Student: The target is the hydrogenase maturation factor HypA from Caldimicrobium thiodismutans: MHEYSLFLSLLKTIEEYLKPYEKPKISKVILSIGIYSGVDLEYLDEVIRNFKVGTLLEEAEIIFEREPLRVQCFQCGKIGEPTIQSASCPFCGSFDTKIIGGFDFILRTLEIEDEEGSPN

The starting binder is a nanobody, numbered sequentially along its chain: QVQLVESGGGLVQAGGSLRLSCAASGYTDGIDWMGWYRQAPGKERELVAGIRSGVDVIYYADSVKGRFTISRDNAKNTVYLQMNSLKPEDTAVYYCAAARLYSDEPPYWGQGTQVTVSS

Predicted starting complex, target first:
């Protein structure tokens, strides 16, 4: 089950980022979901709600942000959403572009309640 | 050395909003934490909000949760504090701070910007 595996991987990733903190409390998690990531957002939301009990995420608010396909143009330097049929620059039409968004599932933000790990 | 320049402070009516900015310049390599402190007259300086690079690991003091939002622009080495629903109790000098969390180097401080919230 792909979304359950994503949830377990998310927990592991969060634990790694929070290792410097002793018993951190997470109030919010923001996930970036690329439109071509292959992630079923509605099912992932259901998996998280059902399986977060007893984890670091039990009381956290989980926010999902859709990320559209985005390209960086090497001809004109602008960033934009390409046409569906090609990864061409929407501003100048160049095919000299790099896909920089829309394909990934990314942990973007962790909001914590503890100031532990802040500079002295 | 790193220099921090705050802007955006001022006088505002209760319930109003302000946006603070802090631009870091100089030798900024390795700066991986930035934050806002405040100090009201007769009180100790307190951490209001902090943000860590990589995954944005964000902290807010309880007194500002839901009203203040910290964000960053890594390309400009700039951190912002959006302050909404301001209260007279938020009146303070607001200081930007920046740090390399995994070094022995002390944090860098800005000069501060005054925020005054009238009732």
């Amino acid at each position: 089950m792909h979304e359950y595996s994503l949830f377990l991987s998310l927990l592991k990733t969060i634990e790694e980022y929070l290792k410097p903190y002793e018993k951190p409390k997470i109030s919010k998690v923001i996930l970036s979901i690329g439109i071509y990531s292959g992630v079923d957002l509605e099912y992932l939301d259901e998996v998280i709600r059902n399986f977060k009990v007893g984890t670091l995420l039990e009381e956290a608010e989980i926010i999902f942000e859709r990320e559209p396909l985005r390209v960086q143009c090497f001809q004109c330097g602008k960033i934009g959403e390409p046409t569906i049929q090609s990864a061409s620059c929407p501003f100048c039409g160049s095919f000299d572009t790099k896909i920089i968004g829309g394909f990934d599932f990314i942990l973007r933000t962790l909001e914590i309640e503890d100031e532990e790990g802040s500079p002295n | 050395q790193v220099q921090l320049v705050e802007s955006g402070g001022g006088l505002v009516q209760a319930g109003g909003s302000l946006r603070l900015s802090c631009a870091a310049s100089g030798y900024t390599d390795g700066i991986d934490w930035m934050g806002w402190y405040r100090q009201a007259p007769g009180k100790e300086r307190e951490l209001v909000a902090g943000i860590r690079s990589g995954v944005d690991v964000i902290y807010y003091a309880d007194s500002v949760k839901g009203r203040f939002t910290i964000s960053r622009d890594n390309a400009k080495n700039t951190v912002y504090l959006q302050m909404n629903s301001l209260k007279p109790e938020d009146t303070a000098v607001y200081y930007c701070a920046a740090a390399r969390l995994y070094s022995d180097e002390p944090p860098y401080w800005g000069q501060g910007t005054q925020v005054t919230v009238s009732s």

How does it sit?

Tutor: The binder's CDR2 runs alongside a target strand, with Asp56 and Ile58 making backbone hydrogen bonds to the target's Arg108, Leu110 and Ile112. The binder's Trp33 and Leu101 rest on the target's tail at Ser118 and Pro119, and framework Lys65 forms a salt bridge with target Glu113. All structures and outcomes here are computed, judged at the modelled interface rather than measured.

Student: What does the binder replacement Tyr59Asn do?

Tutor: It is predicted to diminish binding. In CDR2, Tyr59 lies against the target's Glu113, Asp114 and Glu115, whereas the asparagine design has no reliable pose. A short amide probably cannot cover that stretch as the ring does.

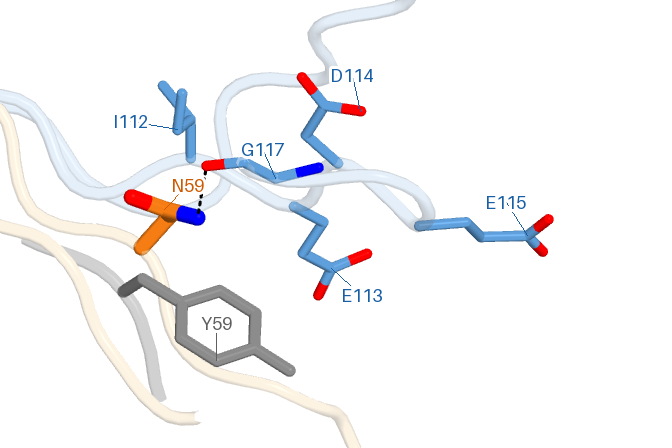
Tyr59Asn near target Glu113, Asp114 and Glu115, with the old side chain gray, the new one orange and target residues blue. These views use one predicted model apiece and draw its polar contacts as dashes; the text goes by what most predictions agree on, which may be fewer bonds.

Student: And Trp33Thr together with Arg52Lys?

Tutor: Predicted binding diminishes. Trp33 in CDR1 covers target Ser118 and Pro119, while Arg52 in CDR2 only grazes Tyr17, Pro20 and Tyr21. The pair leaves the placement uncertain, and neither replacement can be blamed alone.

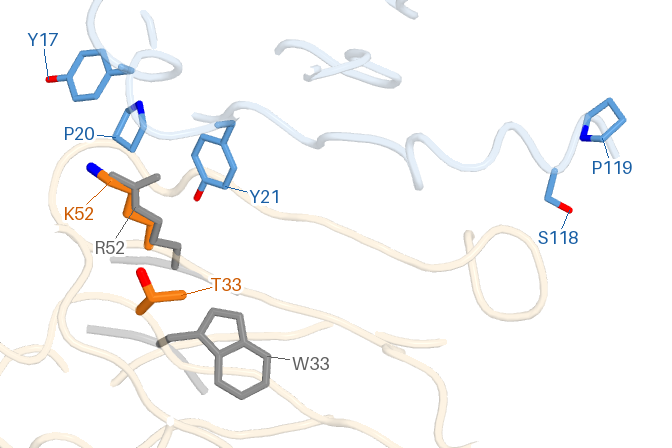
Trp33Thr and Arg52Lys with target Tyr17, Pro20, Tyr21, Ser118 and Pro119.

Student: What about Ile58Trp?

Tutor: This is predicted to diminish binding. Ile58 packs against target Thr109 while its backbone bonds to Leu110 and Ile112. Tryptophan yields no dependable pose, perhaps because its bulk crowds the paired strands.

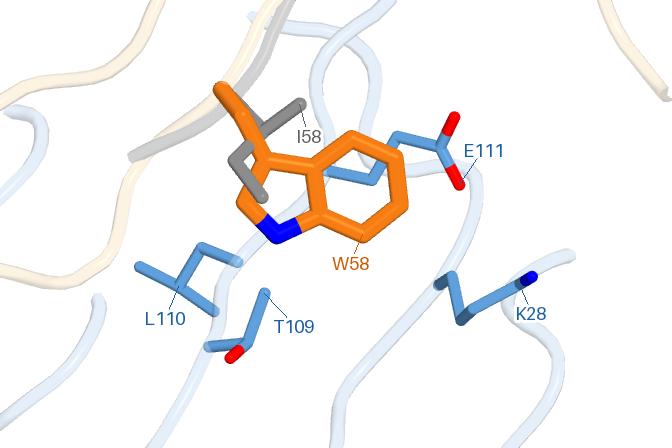
Ile58Trp, laid onto the earlier pose, beside target Thr109, Leu110 and Glu111.

Student: How does Trp33Leu fare?

Tutor: The prediction is diminished binding, with no settled pose. Leucine is still hydrophobic, so the target's Ser118 and Pro119 may need tryptophan's broad, flat face.

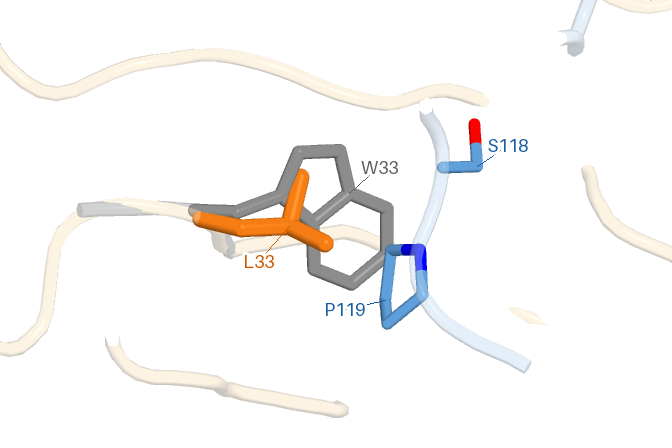
Trp33Leu, laid onto the earlier pose, near target Ser118 and Pro119.

Student: And Pro107Leu in CDR3?

Tutor: Predicted binding is essentially unchanged. Proline only brushes target Asn120, and leucine finds no lasting contact, as suits a peripheral position. The binder's Arg52 gains packing on target Tyr17, but the starting design remains the template, the best so far on which replacements are made.

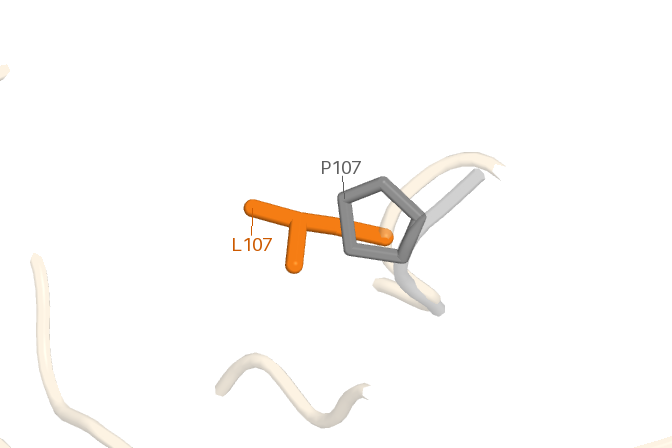
Pro107Leu, with the old binder laid onto the new pose and no target residue close enough to draw.

Student: What happens with Val55Pro?

Tutor: It is predicted to boost binding and becomes the template. Valine in CDR2 touches the target's Tyr17, Leu107, Thr109 and Leu110; proline keeps the first two and trades the others for Arg108. The binder's Arg52 and Val57 also gain packing on target Tyr21 and Leu18, respectively. Proline's rigid ring may hold the loop in a shape suited to strand pairing.

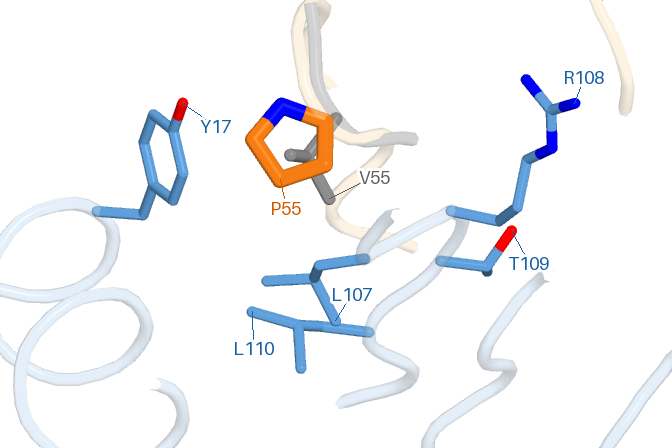
Val55Pro among target Tyr17, Leu107, Arg108, Thr109 and Leu110.

Student: What about Asp56Leu next door?

Tutor: Binding is predicted to diminish sharply, and the pose becomes unreliable. Asp56 bonds to target Arg108 and Leu110 through its backbone and packs on Thr109. Leucine could make the same backbone bonds, so the contacts don't explain this; aspartate may help shape the turn.

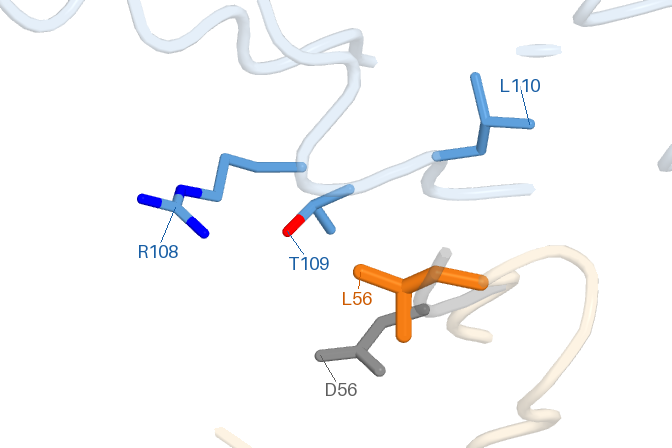
Asp56Leu, laid onto the earlier pose, beside target Arg108, Thr109 and Leu110.

Student: And Ile58Leu?

Tutor: This design is predicted to boost binding and is carried forward. Leucine keeps the backbone bonds to target Leu110 and Ile112 and the packing on Thr109, and also reaches Glu111. Branching one carbon farther out seems to fit the strand's surface better.

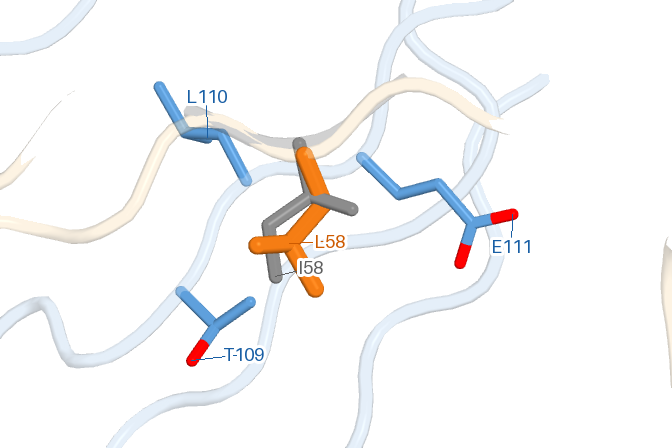
Ile58Leu against target Thr109, Leu110 and Glu111.

Student: What do Tyr59Met and Leu101Ile do together?

Tutor: They are predicted to diminish binding greatly. In the template, Tyr59 lies along target Glu113 to Glu115, and Leu101 in CDR3 touches Pro119. The new design has no trustworthy pose. Losing the ring would echo Tyr59Asn, but this pair cannot separate the causes.

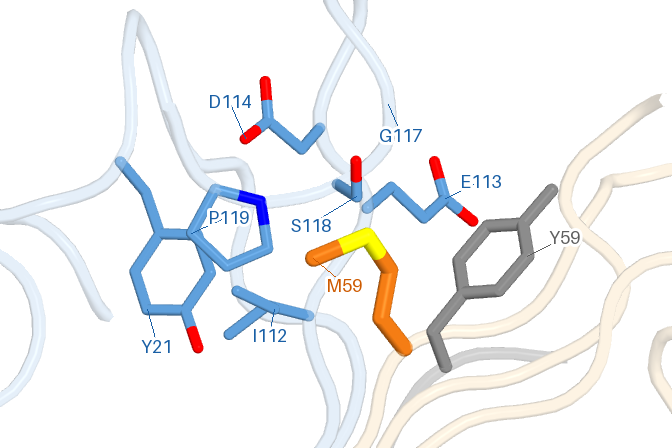
Tyr59Met near target Ile112, Glu113, Asp114 and Gly117.

Student: How about Gly54Trp?

Tutor: Predicted binding diminishes steeply. Gly54 in CDR2 just skims target Tyr17, and tryptophan gives no convincing placement. The turn may need glycine's backbone freedom or lack room for a large ring.

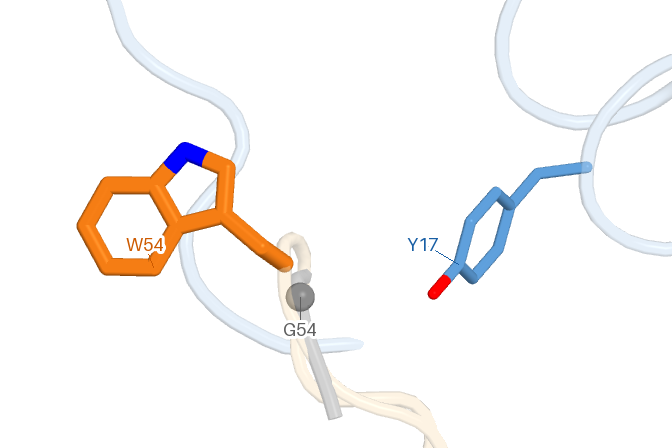
Gly54Trp beside target Tyr17.

Student: And Leu58Tyr?

Tutor: It is predicted to diminish binding markedly. Leucine's fit against target Thr109 and Glu111 gives way to an uncertain pose. As with tryptophan, an aromatic ring seems too bulky here.

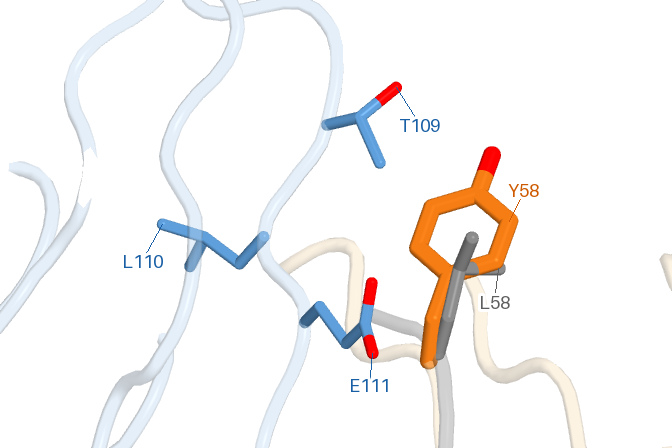
Leu58Tyr, laid onto the earlier pose, by target Thr109, Leu110 and Glu111.

Student: What about Leu58Asn?

Tutor: This too is predicted to diminish binding greatly, with no firm pose. Asparagine is close to leucine in size but polar, which suggests that packing on target Thr109 and Glu111 also requires a hydrophobic side chain.

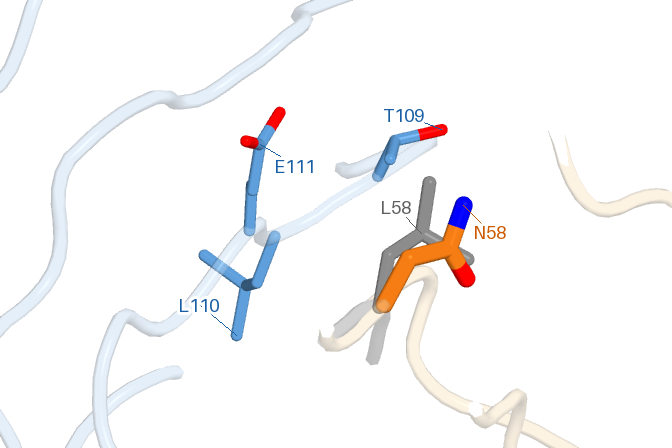
Leu58Asn, laid onto the earlier pose, by target Thr109, Leu110 and Glu111.

Student: What does Leu101Lys do?

Tutor: Binding is predicted to diminish. Lysine leaves target Pro119 to pack on Glu116 and hydrogen-bond to the backbone of Gly117. The binder's Arg52 gains a hydrogen bond to target Tyr21, while Trp33 loses Ser118. The new polar contacts apparently do not repay the lost packing on the tail.

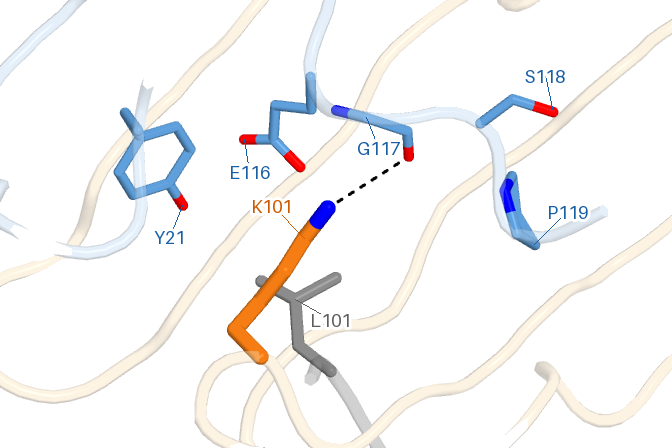
Leu101Lys near target Glu116, Gly117, Ser118 and Pro119.

Student: And Arg52Leu with Ala99Lys?

Tutor: The pair is predicted to boost binding and gives the new template. Arg52's hydrogen bond to the backbone of target Tyr17 is exchanged for leucine packing on Tyr21. In CDR3, Lys99 keeps alanine's contact with target Pro119 and adds a hydrogen bond to its backbone. The binder's framework Leu47 gains Gly117 and Ser118, while Tyr59 loses Glu113 to Glu115. The tail may be settling differently, but neither replacement can take sole credit.

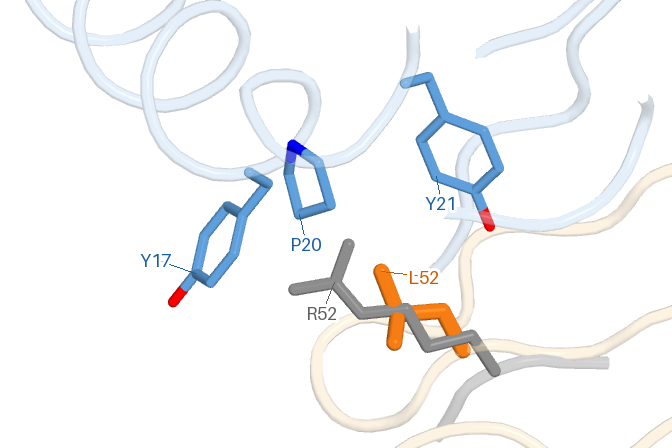
Arg52Leu with target Tyr17, Pro20 and Tyr21.

Student: How does Pro55Thr fare?

Tutor: It is predicted to diminish binding severely. Proline nestles against target Tyr17, Leu107 and Arg108, but threonine has no dependable pose. Since similarly shaped valine is tolerated in the starting design, the hydroxyl may be unwelcome here, on top of the lost rigidity.

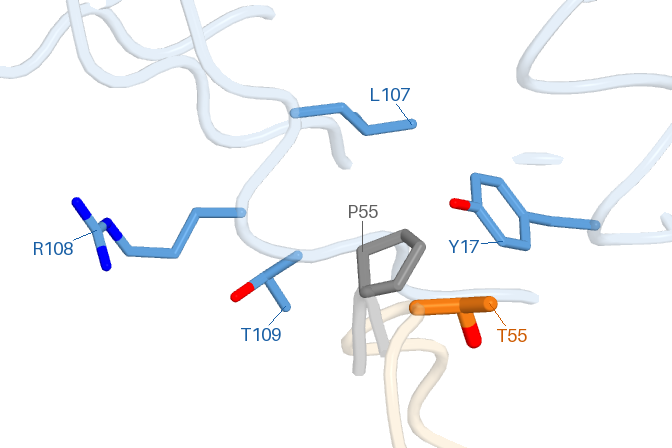
Pro55Thr, laid onto the earlier pose, near target Tyr17, Leu107 and Arg108.

Student: And Leu101Ile alone?

Tutor: Predicted binding stays about level, so the template stands. Both side chains pack on target Pro20 and Pro119, though the binder's Tyr102 loses Pro20. This points toward Tyr59Met as the trouble in the earlier pair, although the template differs.

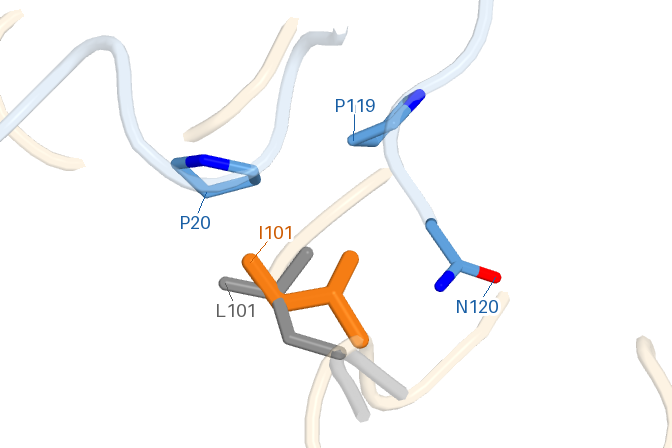
Leu101Ile with target Pro20, Pro119 and Asn120.

Student: Which design is best overall?

Tutor: The one carrying Arg52Leu, Val55Pro, Ile58Leu and Ala99Lys, which has a confidently modelled interface and is predicted to bind far better than the start: QVQLVESGGGLVQAGGSLRLSCAASGYTDGIDWMGWYRQAPGKERELVAGILSGPDVLYYADSVKGRFTISRDNAKNTVYLQMNSLKPEDTAVYYCAAKRLYSDEPPYWGQGTQVTVSS

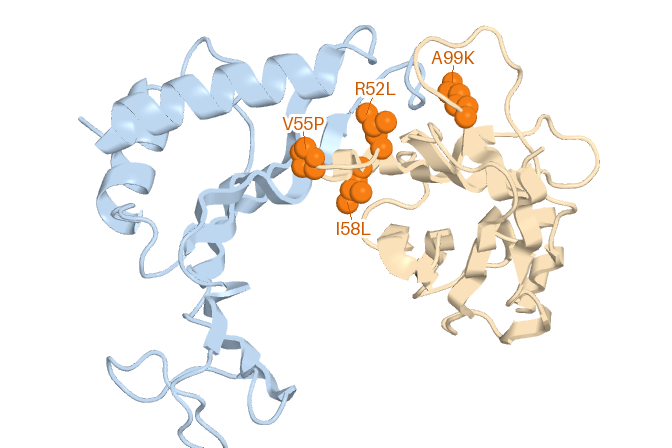
The final complex, with the target pale blue, the binder pale orange and the changed side chains as orange spheres.

Student: So what does this target want from a binder?

Tutor: The predictions favor a CDR2 whose backbone at 56 and 58 pairs with target Arg108, Leu110 and Ile112. They favor keeping Gly54 and Asp56, with proline at 55 and a medium aliphatic side chain, preferably leucine, at 58. Val57 and Leu52 supply hydrophobic contact around target Tyr21, while Lys65 pairs with Glu113.

For the target's tail, they favor the rings of Trp33 and Tyr59, leucine or isoleucine at 101, and Lys99, which is tested only alongside Leu52. They disfavor tryptophan at 54, threonine at 55, leucine at 56, aromatic or polar residues at 58, smaller side chains at 33 and 59, and lysine at 101.